Q: A phenylalanine on a helix of the target, protein GrpE, meets the very beginning of this helical minibinder. What surrounds it?

Target sequence: MTQQEHEKNETEASNGSVQEDVSSGHESIFNQTSTETKNAAEDVAVEIDPVEKLQTELQEAKDSWLRSEAENQNLRNRHKKELEDTRLYAVQKFARDVVEAAENLRRGIDSLPPKSEDEDPILTKMREGFESTERSFLQVLEKNGIKYEDPTGAAFDANKHQAMAEQPSDEHPAGTVIQSWTPTWTLNNRLLKPAMVIVSKAGEKKE

Starting binder sequence: SRAQLAAAAYIIAKYVDIIVNPRGYREQIEELEWTVEQMERNAEDGDEDLERLIRALRRRIEVLREWAERAEREERRRRRR

In silico complex, binder last:
């Protein structure tokens, strides 16, 4: 036996300014006098007024349908955007993993002993091969919309760089990228991975 | 393609790993050679940048083998008495 009659939360219906709800409620037009016209001359008064009432109800239904259609369009646009964002995220994660390979290659190059005229020829081959492979890989990345930028010497930009440290510098204005561990990467002109940089600061830390 | 970029990234990461630690390099090099072969078989004709990359990778794997052999001989020399 389930009789759940629910009282709504009828806080007093307010007092808020009577908003447009009254005008959009299709049945709310009862301010017209419905008492005596119904009793005596209903045939005439009711019939003349019903045409205007039906036209009003038709207009309200059209307005409601248009509002619903606008809401549906907004939902479709939002869904489309969410699908595009999901796809973009998956591509970005893949692209980040790929650029990490490029960064590791540069670290491998930088880990080789400094060039020497007396070095073992295989070391020369490896250095040249690393550099050639790096160039070829970067060309393929660029063809796929992945580009890099060396920020050394540029002003620090928090939208493109992540400062790992600050160093006092007499040679650069404060806020200049003086060294870069990794480049800035973009995918289709959107930030993919910020550069990891060292930024100058004024050599003024005294006391 | 994504598959080609993934294969290239894998080869490059493995290449660096072998340089740092060449132990077991022969098996790893054979895997890299197989991977480059798959890249070449699946490459679309006319993609000159990808073809250039594939050639660069093949050559680096050859050099990597030579380097790892050298490093193995050097380690063997240091342990002998």

A: That is target F94, which shares a largely hydrophobic surface with L105, M126, F130 and F137. Binder helices 1 and 3 lie across it. Here, residues numbered up to 81 are the binder's, and higher numbers are the target's. All structures and binding effects are computed predictions, not measurements.

Q: Each variant is compared with the baseline, the best design so far. In helix 3, L50 grazes target V140. Is L50->I affinity-enhancing, affinity-reducing or affinity-neutral?

A: Strongly affinity-reducing, by prediction, with no reliable binding pose. Isoleucine branches near the backbone, which may suit this helical position poorly.

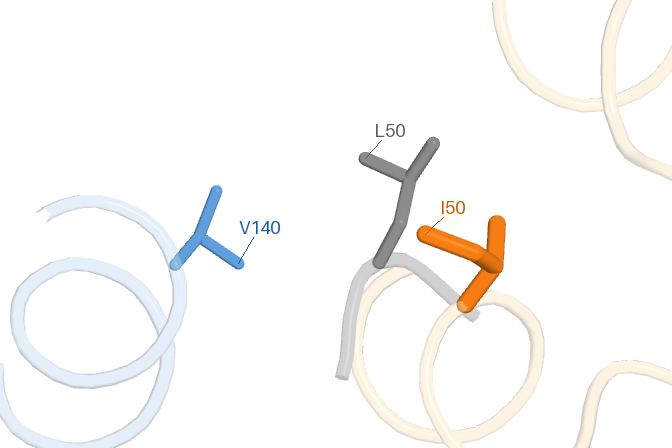
L50->I overlaid on the baseline pose, with the old side chain gray, the new one orange and target V140 blue. Here and below, any dashes link polar atoms that lie close in one sampled model; the text counts only contacts that most of the models share.

Q: Y15 in helix 1 rests against target F130. Is Y15->L favourable for binding?

A: Yes, the predicted gain is large, and this becomes the baseline. Leucine keeps the F130 contact, while V16 gains target L105, A56 gains T133, and R60 hydrogen-bonds to the G129 backbone. A smaller side chain probably lets both helices settle closer.

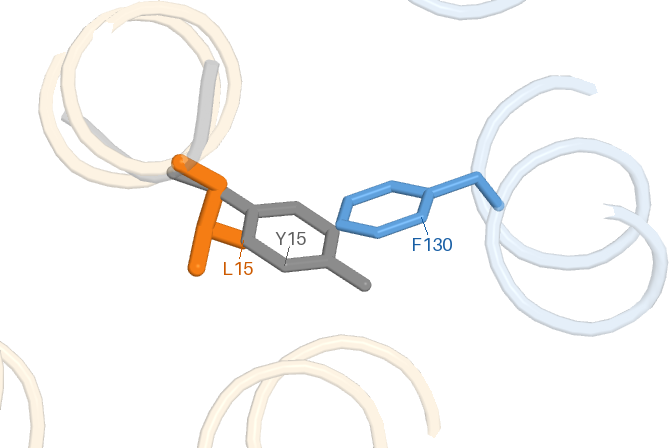
Y15->L beside target F130.

Q: R2 in helix 1 touches target V91 and F94, near the like-charged R87. In helix 3, D49 skims Q139, V140 and K143, and R52 hydrogen-bonds to Q139. Do R2->L, D49->H and R52->L strengthen or weaken the complex?

A: They greatly weaken the modelled complex. L2 keeps only F94, H49 remains marginal, and L52 loses its contact. Those losses may outweigh any relief of charge repulsion.

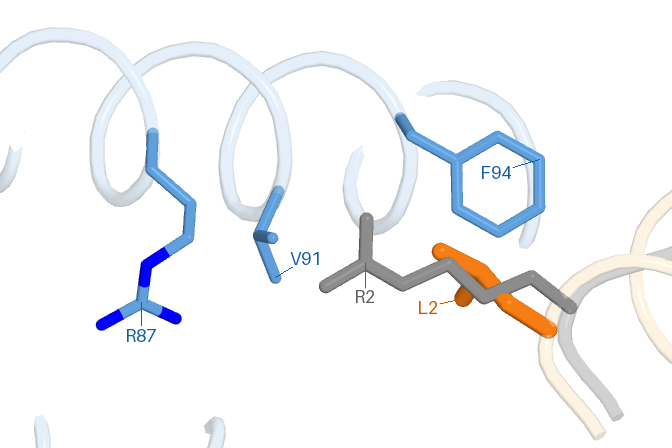
R2->L with target R87, V91 and F94.

Q: In helix 1, A6 meets target F94 and V20 has no regular partner. L53 in helix 3 sits against S136, F137 and V140. Do A6->S, V20->W and L53->D hurt binding?

A: Yes, predicted binding suffers badly, and no dependable pose emerges. Burying aspartate's charge against hydrophobic residues is a likely cause, though not an isolated one.

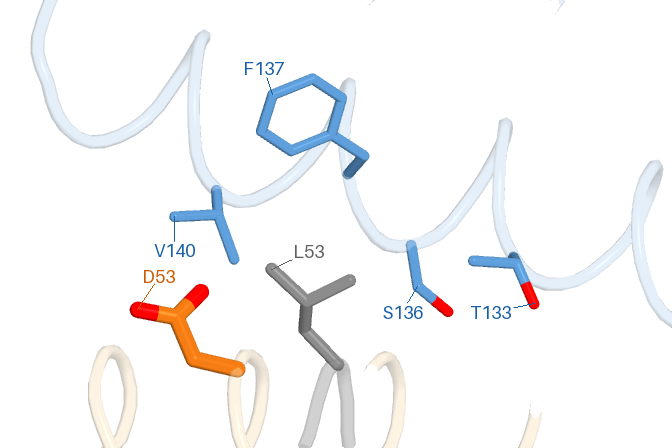
L53->D overlaid on the baseline pose, with target T133, S136, F137 and V140.

Q: R70 in helix 3 forms a salt bridge with target D120. Would R70->H, together with L53->Y at that F137 patch, cost the binder its grip?

A: Yes, its grip is expected to loosen sharply, leaving its placement uncertain. Tyrosine may crowd the patch, and mostly neutral histidine is a poor substitute in a salt bridge.

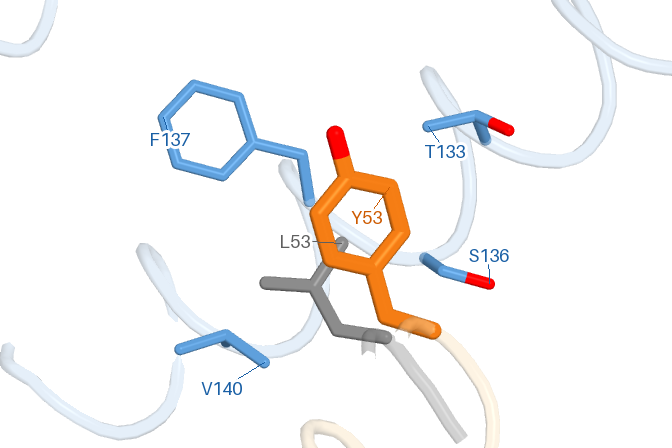
L53->Y overlaid on the baseline pose, with target T133, S136, F137 and V140.

Q: Along helix 1, R2 contacts target V91 and F94, L5 contacts F94 and N144, and A9 contacts V98. How would you categorise R2->V, L5->G and A9->L?

A: As strongly affinity-reducing in the prediction, without a trustworthy pose. Glycine removes packing and tends to destabilise helices, while leucine may overfill alanine's space.

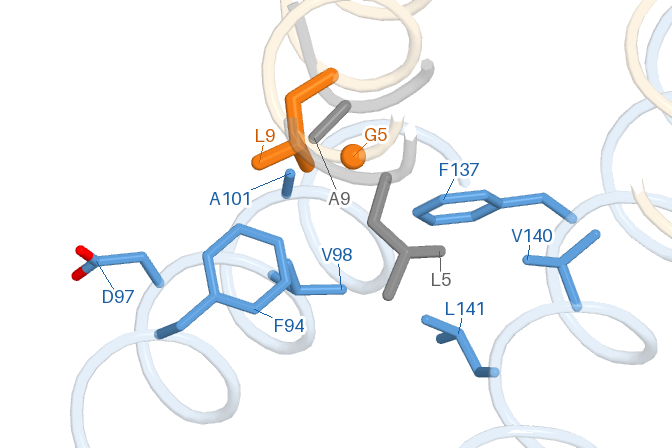
A9->L and L5->G near target F94, V98, A101 and F137.

Q: Also in helix 1, L15 meets target F130 and V16 meets L105. Are L15->F and V16->I, with R2->M at the V91 and F94 contact, favourable?

A: No, they are computed to be unfavourable. M2 and F15 retain those packing partners, but I16 leaves L105 and only brushes N104 and G108. Renewed aromatic bulk at position 15 may hold the helix away, although I16 could also be responsible.

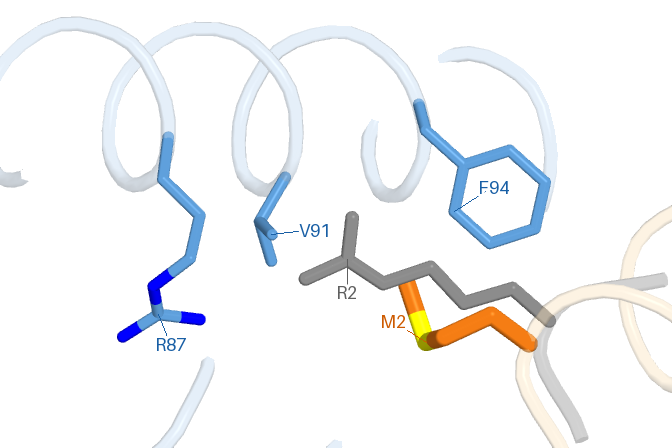
R2->M with target R87, V91 and F94.

Q: V16 touches target L105, loop residue D47 pairs with K143, and L50 grazes V140. Do V16->W, D47->L and L50->I strengthen or weaken the complex?

A: They are predicted to weaken it greatly. W16 shifts to G108 and S111, L47 loses the salt bridge, and I50 rests on V140. The new packing apparently cannot repay what is lost.

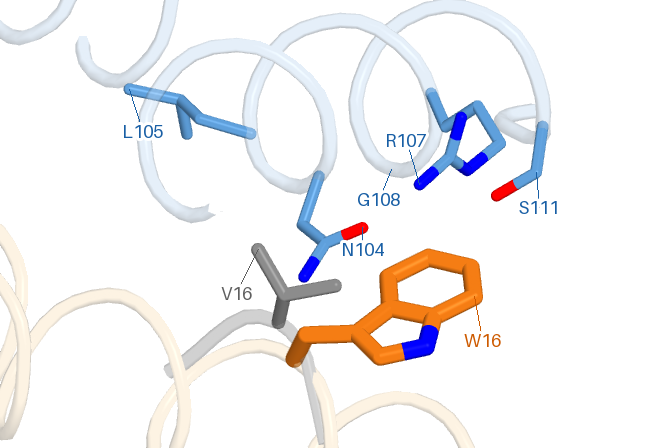
V16->W with target N104, L105, R107, G108 and S111.

Q: I12 in helix 1 lies against target L105 and F137. E66 in helix 3 touches I122 and forms a salt bridge with K125. Do I12->M and E66->D hurt binding?

A: Yes, the computed loss is large. M12 keeps both partners, but D66 holds neither. Aspartate has the same charge as glutamate, yet probably lacks the reach.

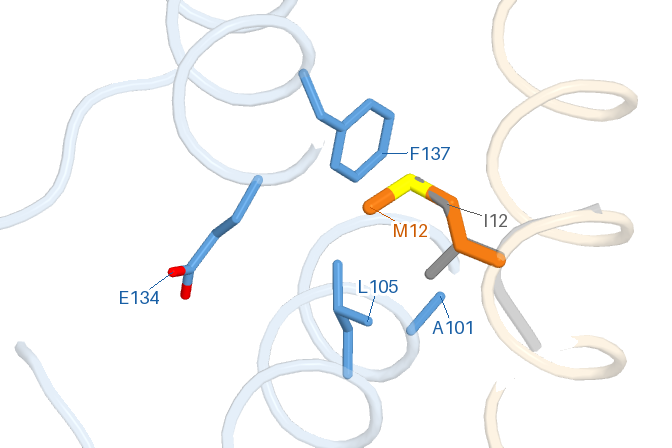
I12->M with target A101, L105, E134 and F137.

Q: Loop residue A43 has no lasting target contact, and L50 only skims V140. Would A43->V with L50->M lose grip?

A: No, the modelled grip tightens, and both enter the baseline. V43 stays off the target and M50 still just skims V140. Elsewhere, L5 gains V98 and L141, while A8 loses F137 and R60 loses its hydrogen bond to G129. This suggests a shift in seating, but the contacts do not clearly explain the gain.

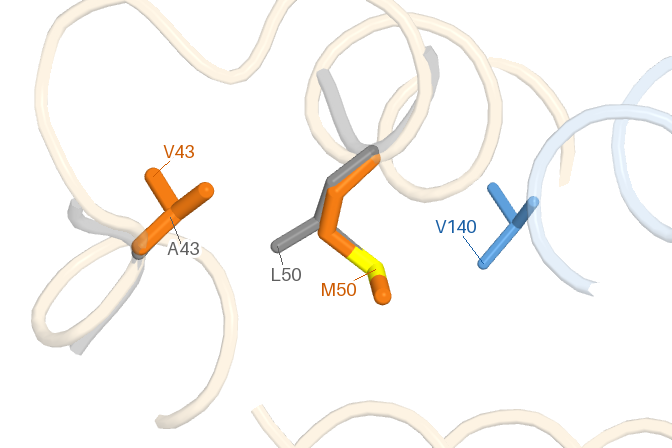
L50->M and A43->V with target V140.

Q: V20 in helix 1 lacks a steady partner. Which category fits V20->Y?

A: Affinity-neutral, by prediction, so the baseline stands. Tyrosine reaches target S111, but touching that small polar residue presumably adds little.

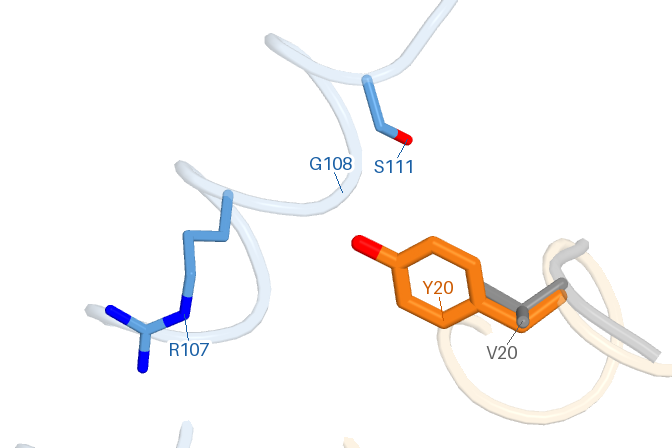
V20->Y with target R107, G108 and S111.

Q: L5 now contacts target F94, V98, L141 and N144, and R52 still hydrogen-bonds to Q139. Are L5->G and R52->L favourable?

A: No, they are predicted to be very unfavourable, with no well-defined pose. Glycine probably leaves a hydrophobic gap, and leucine's side chain cannot donate a hydrogen bond. Either could matter.

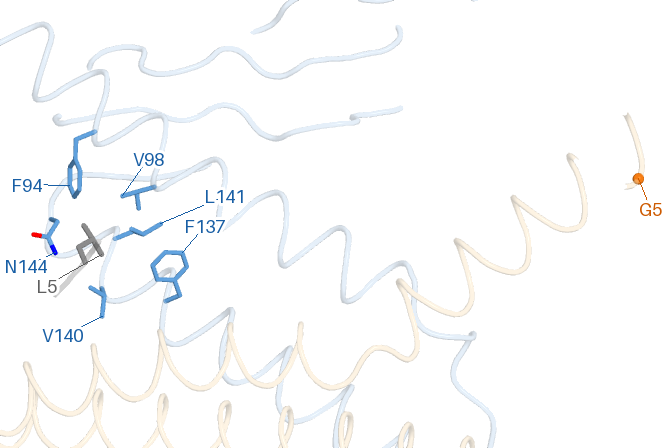
L5->G overlaid on the baseline pose, near target F94, V98, L141 and N144.

Q: In helix 3, L57 brushes target T133, while R70 pairs with D120 and leans on I122. Do L57->N and R70->L strengthen or weaken the complex?

A: They weaken it severely in the prediction, and its arrangement becomes uncertain. L70 cannot form the salt bridge, and polar N57 may disturb the binder's own packing.

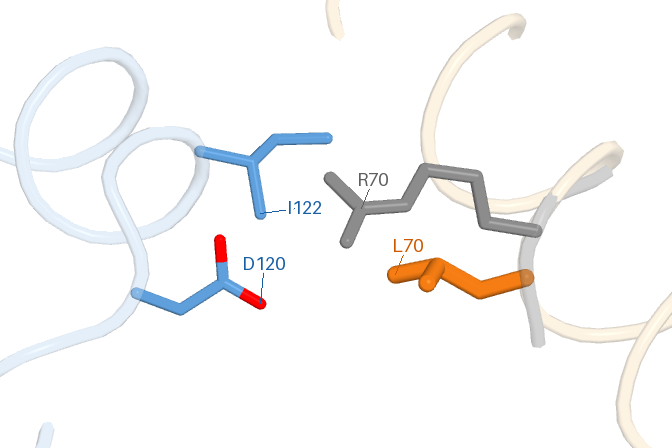
R70->L overlaid on the baseline pose, with target D120 and I122.

Q: Does L5->R alone, at the contact with target F94, V98, L141 and N144, hurt binding?

A: Yes, expected binding falls steeply, and no reliable pose remains. This replacement isolates position 5, whose mostly nonpolar surroundings probably cannot accommodate a long, charged side chain.

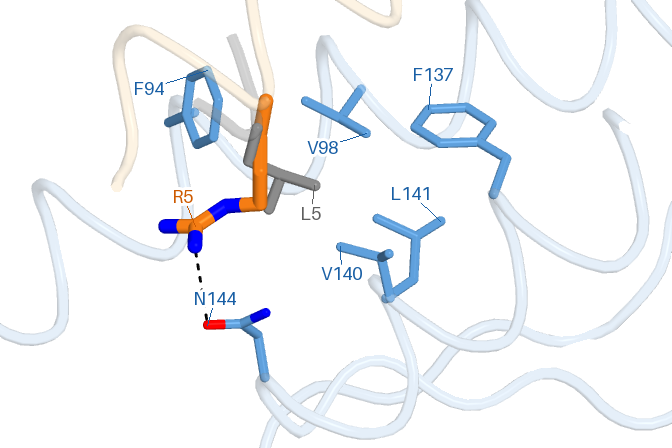
L5->R near target F94, V98, L141 and N144.

Q: L5 and A6 both touch target F94, and I19, further along helix 1, touches F130. Would L5->P, A6->G and I19->V lose grip?

A: Yes, the predicted grip loosens greatly, with no convincing placement. Proline next to glycine probably disrupts the start of the helix, obscuring any effect of the shorter V19.

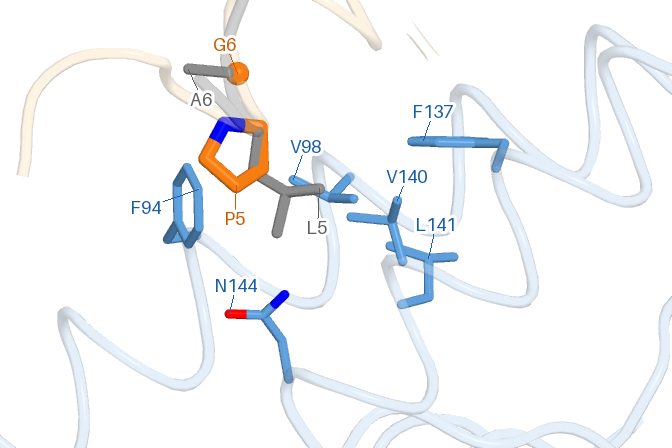
L5->P and A6->G overlaid on the baseline pose, near target F94, V98 and N144.

Q: A13 and V20 in helix 1 have no regular partners. R60 in helix 3 lies on target G129, F130 and T133. How would you categorise A13->N, V20->Y and R60->L?

A: As affinity-enhancing, by prediction, and all join the baseline. N13 touches A101 and hydrogen-bonds to N104, Y20 skims R107, G108 and S111, and L60 keeps G129 and F130. A8 regains F137, I12 adds T133, and L5 trades V98 and L141 for V140. Since V20->Y alone is neutral, the new hydrogen bond or the nonpolar leucine beside F130 seems the likelier source.

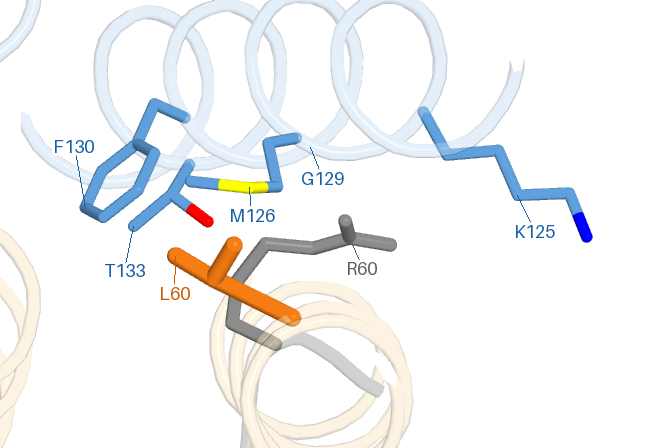
R60->L with target K125, M126, G129, F130 and T133.

Q: I19 now meets target L112 and F130, and E66 still engages I122 and K125. Are I19->L and E66->V favourable?

A: They are computed to be neither favourable nor harmful, so the baseline stays. L19 adds G108, L15 loses F130, and V66 keeps I122 without the salt bridge. Gains and losses may cancel.

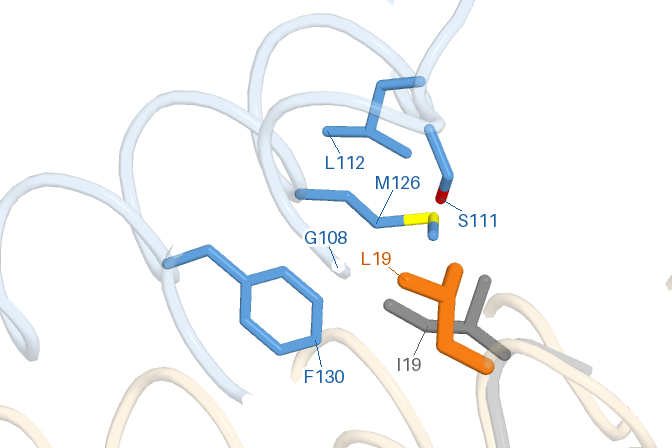
I19->L with target G108, S111, L112, M126 and F130.

Q: R2 rests on target V91 and F94. Does R2->I, paired with I19->L at the L112 and F130 contact, strengthen or weaken the complex?

A: It does neither in the prediction, and is not kept. I2 touches only F94 and L19 again adds G108, while L5 loses V140 and L15 loses F130. The packing seems merely redistributed.

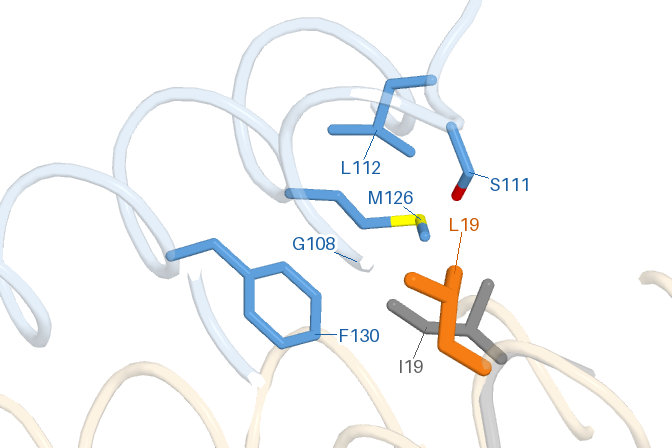
I19->L beside target G108, S111, L112, M126 and F130.

Q: Which design is best overall?

A: The one carrying A13->N, Y15->L, V20->Y, A43->V, L50->M and R60->L. Its predicted binding is far better than the starting design's, and its interface is modelled with confidence.

Final binder sequence: SRAQLAAAAYIINKLVDIIYNPRGYREQIEELEWTVEQMERNVEDGDEDMERLIRALRRLIEVLREWAERAEREERRRRRR

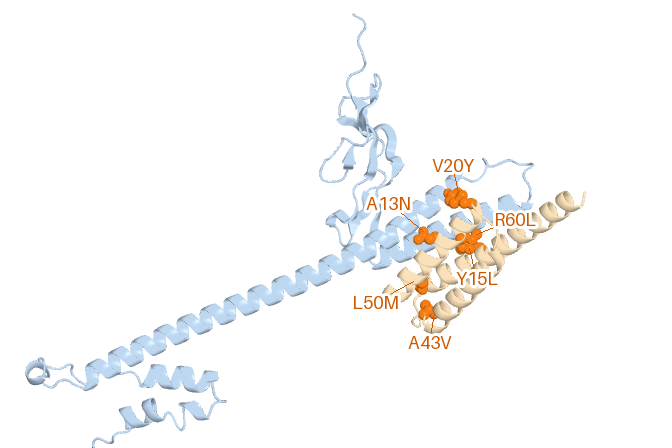
The final complex, with the target pale blue, the binder pale orange and side chains that differ from the start as orange spheres.

Q: What does this target want from a binder?

A: The predictions favour moderately sized nonpolar side chains against its phenylalanines: L5 on F94, I12 and L53 on F137, and L15, I19, L60 and L64 on F130. Single replacements give the clearest evidence, preferring leucine to tyrosine at 15 and to arginine at 5. V63 and W67 extend the packing over target M126, though no variant tests them.

Around that core, the favoured design has polar side chains that reach their target partners: N13 to N104, D47 to K143, R52 to Q139, E66 to K125 and R70 to D120. None is tested alone, and the E66 bridge appears dispensable in a variant that keeps contact with I122.

The predictions argue against isoleucine at 50, charge at 5 and aromatic bulk at 15. With less certainty, because the replacements come in groups, they also disfavour aspartate or tyrosine at 53, glycine or proline early in helix 1, and removing the polar contacts at 47, 52 and 70.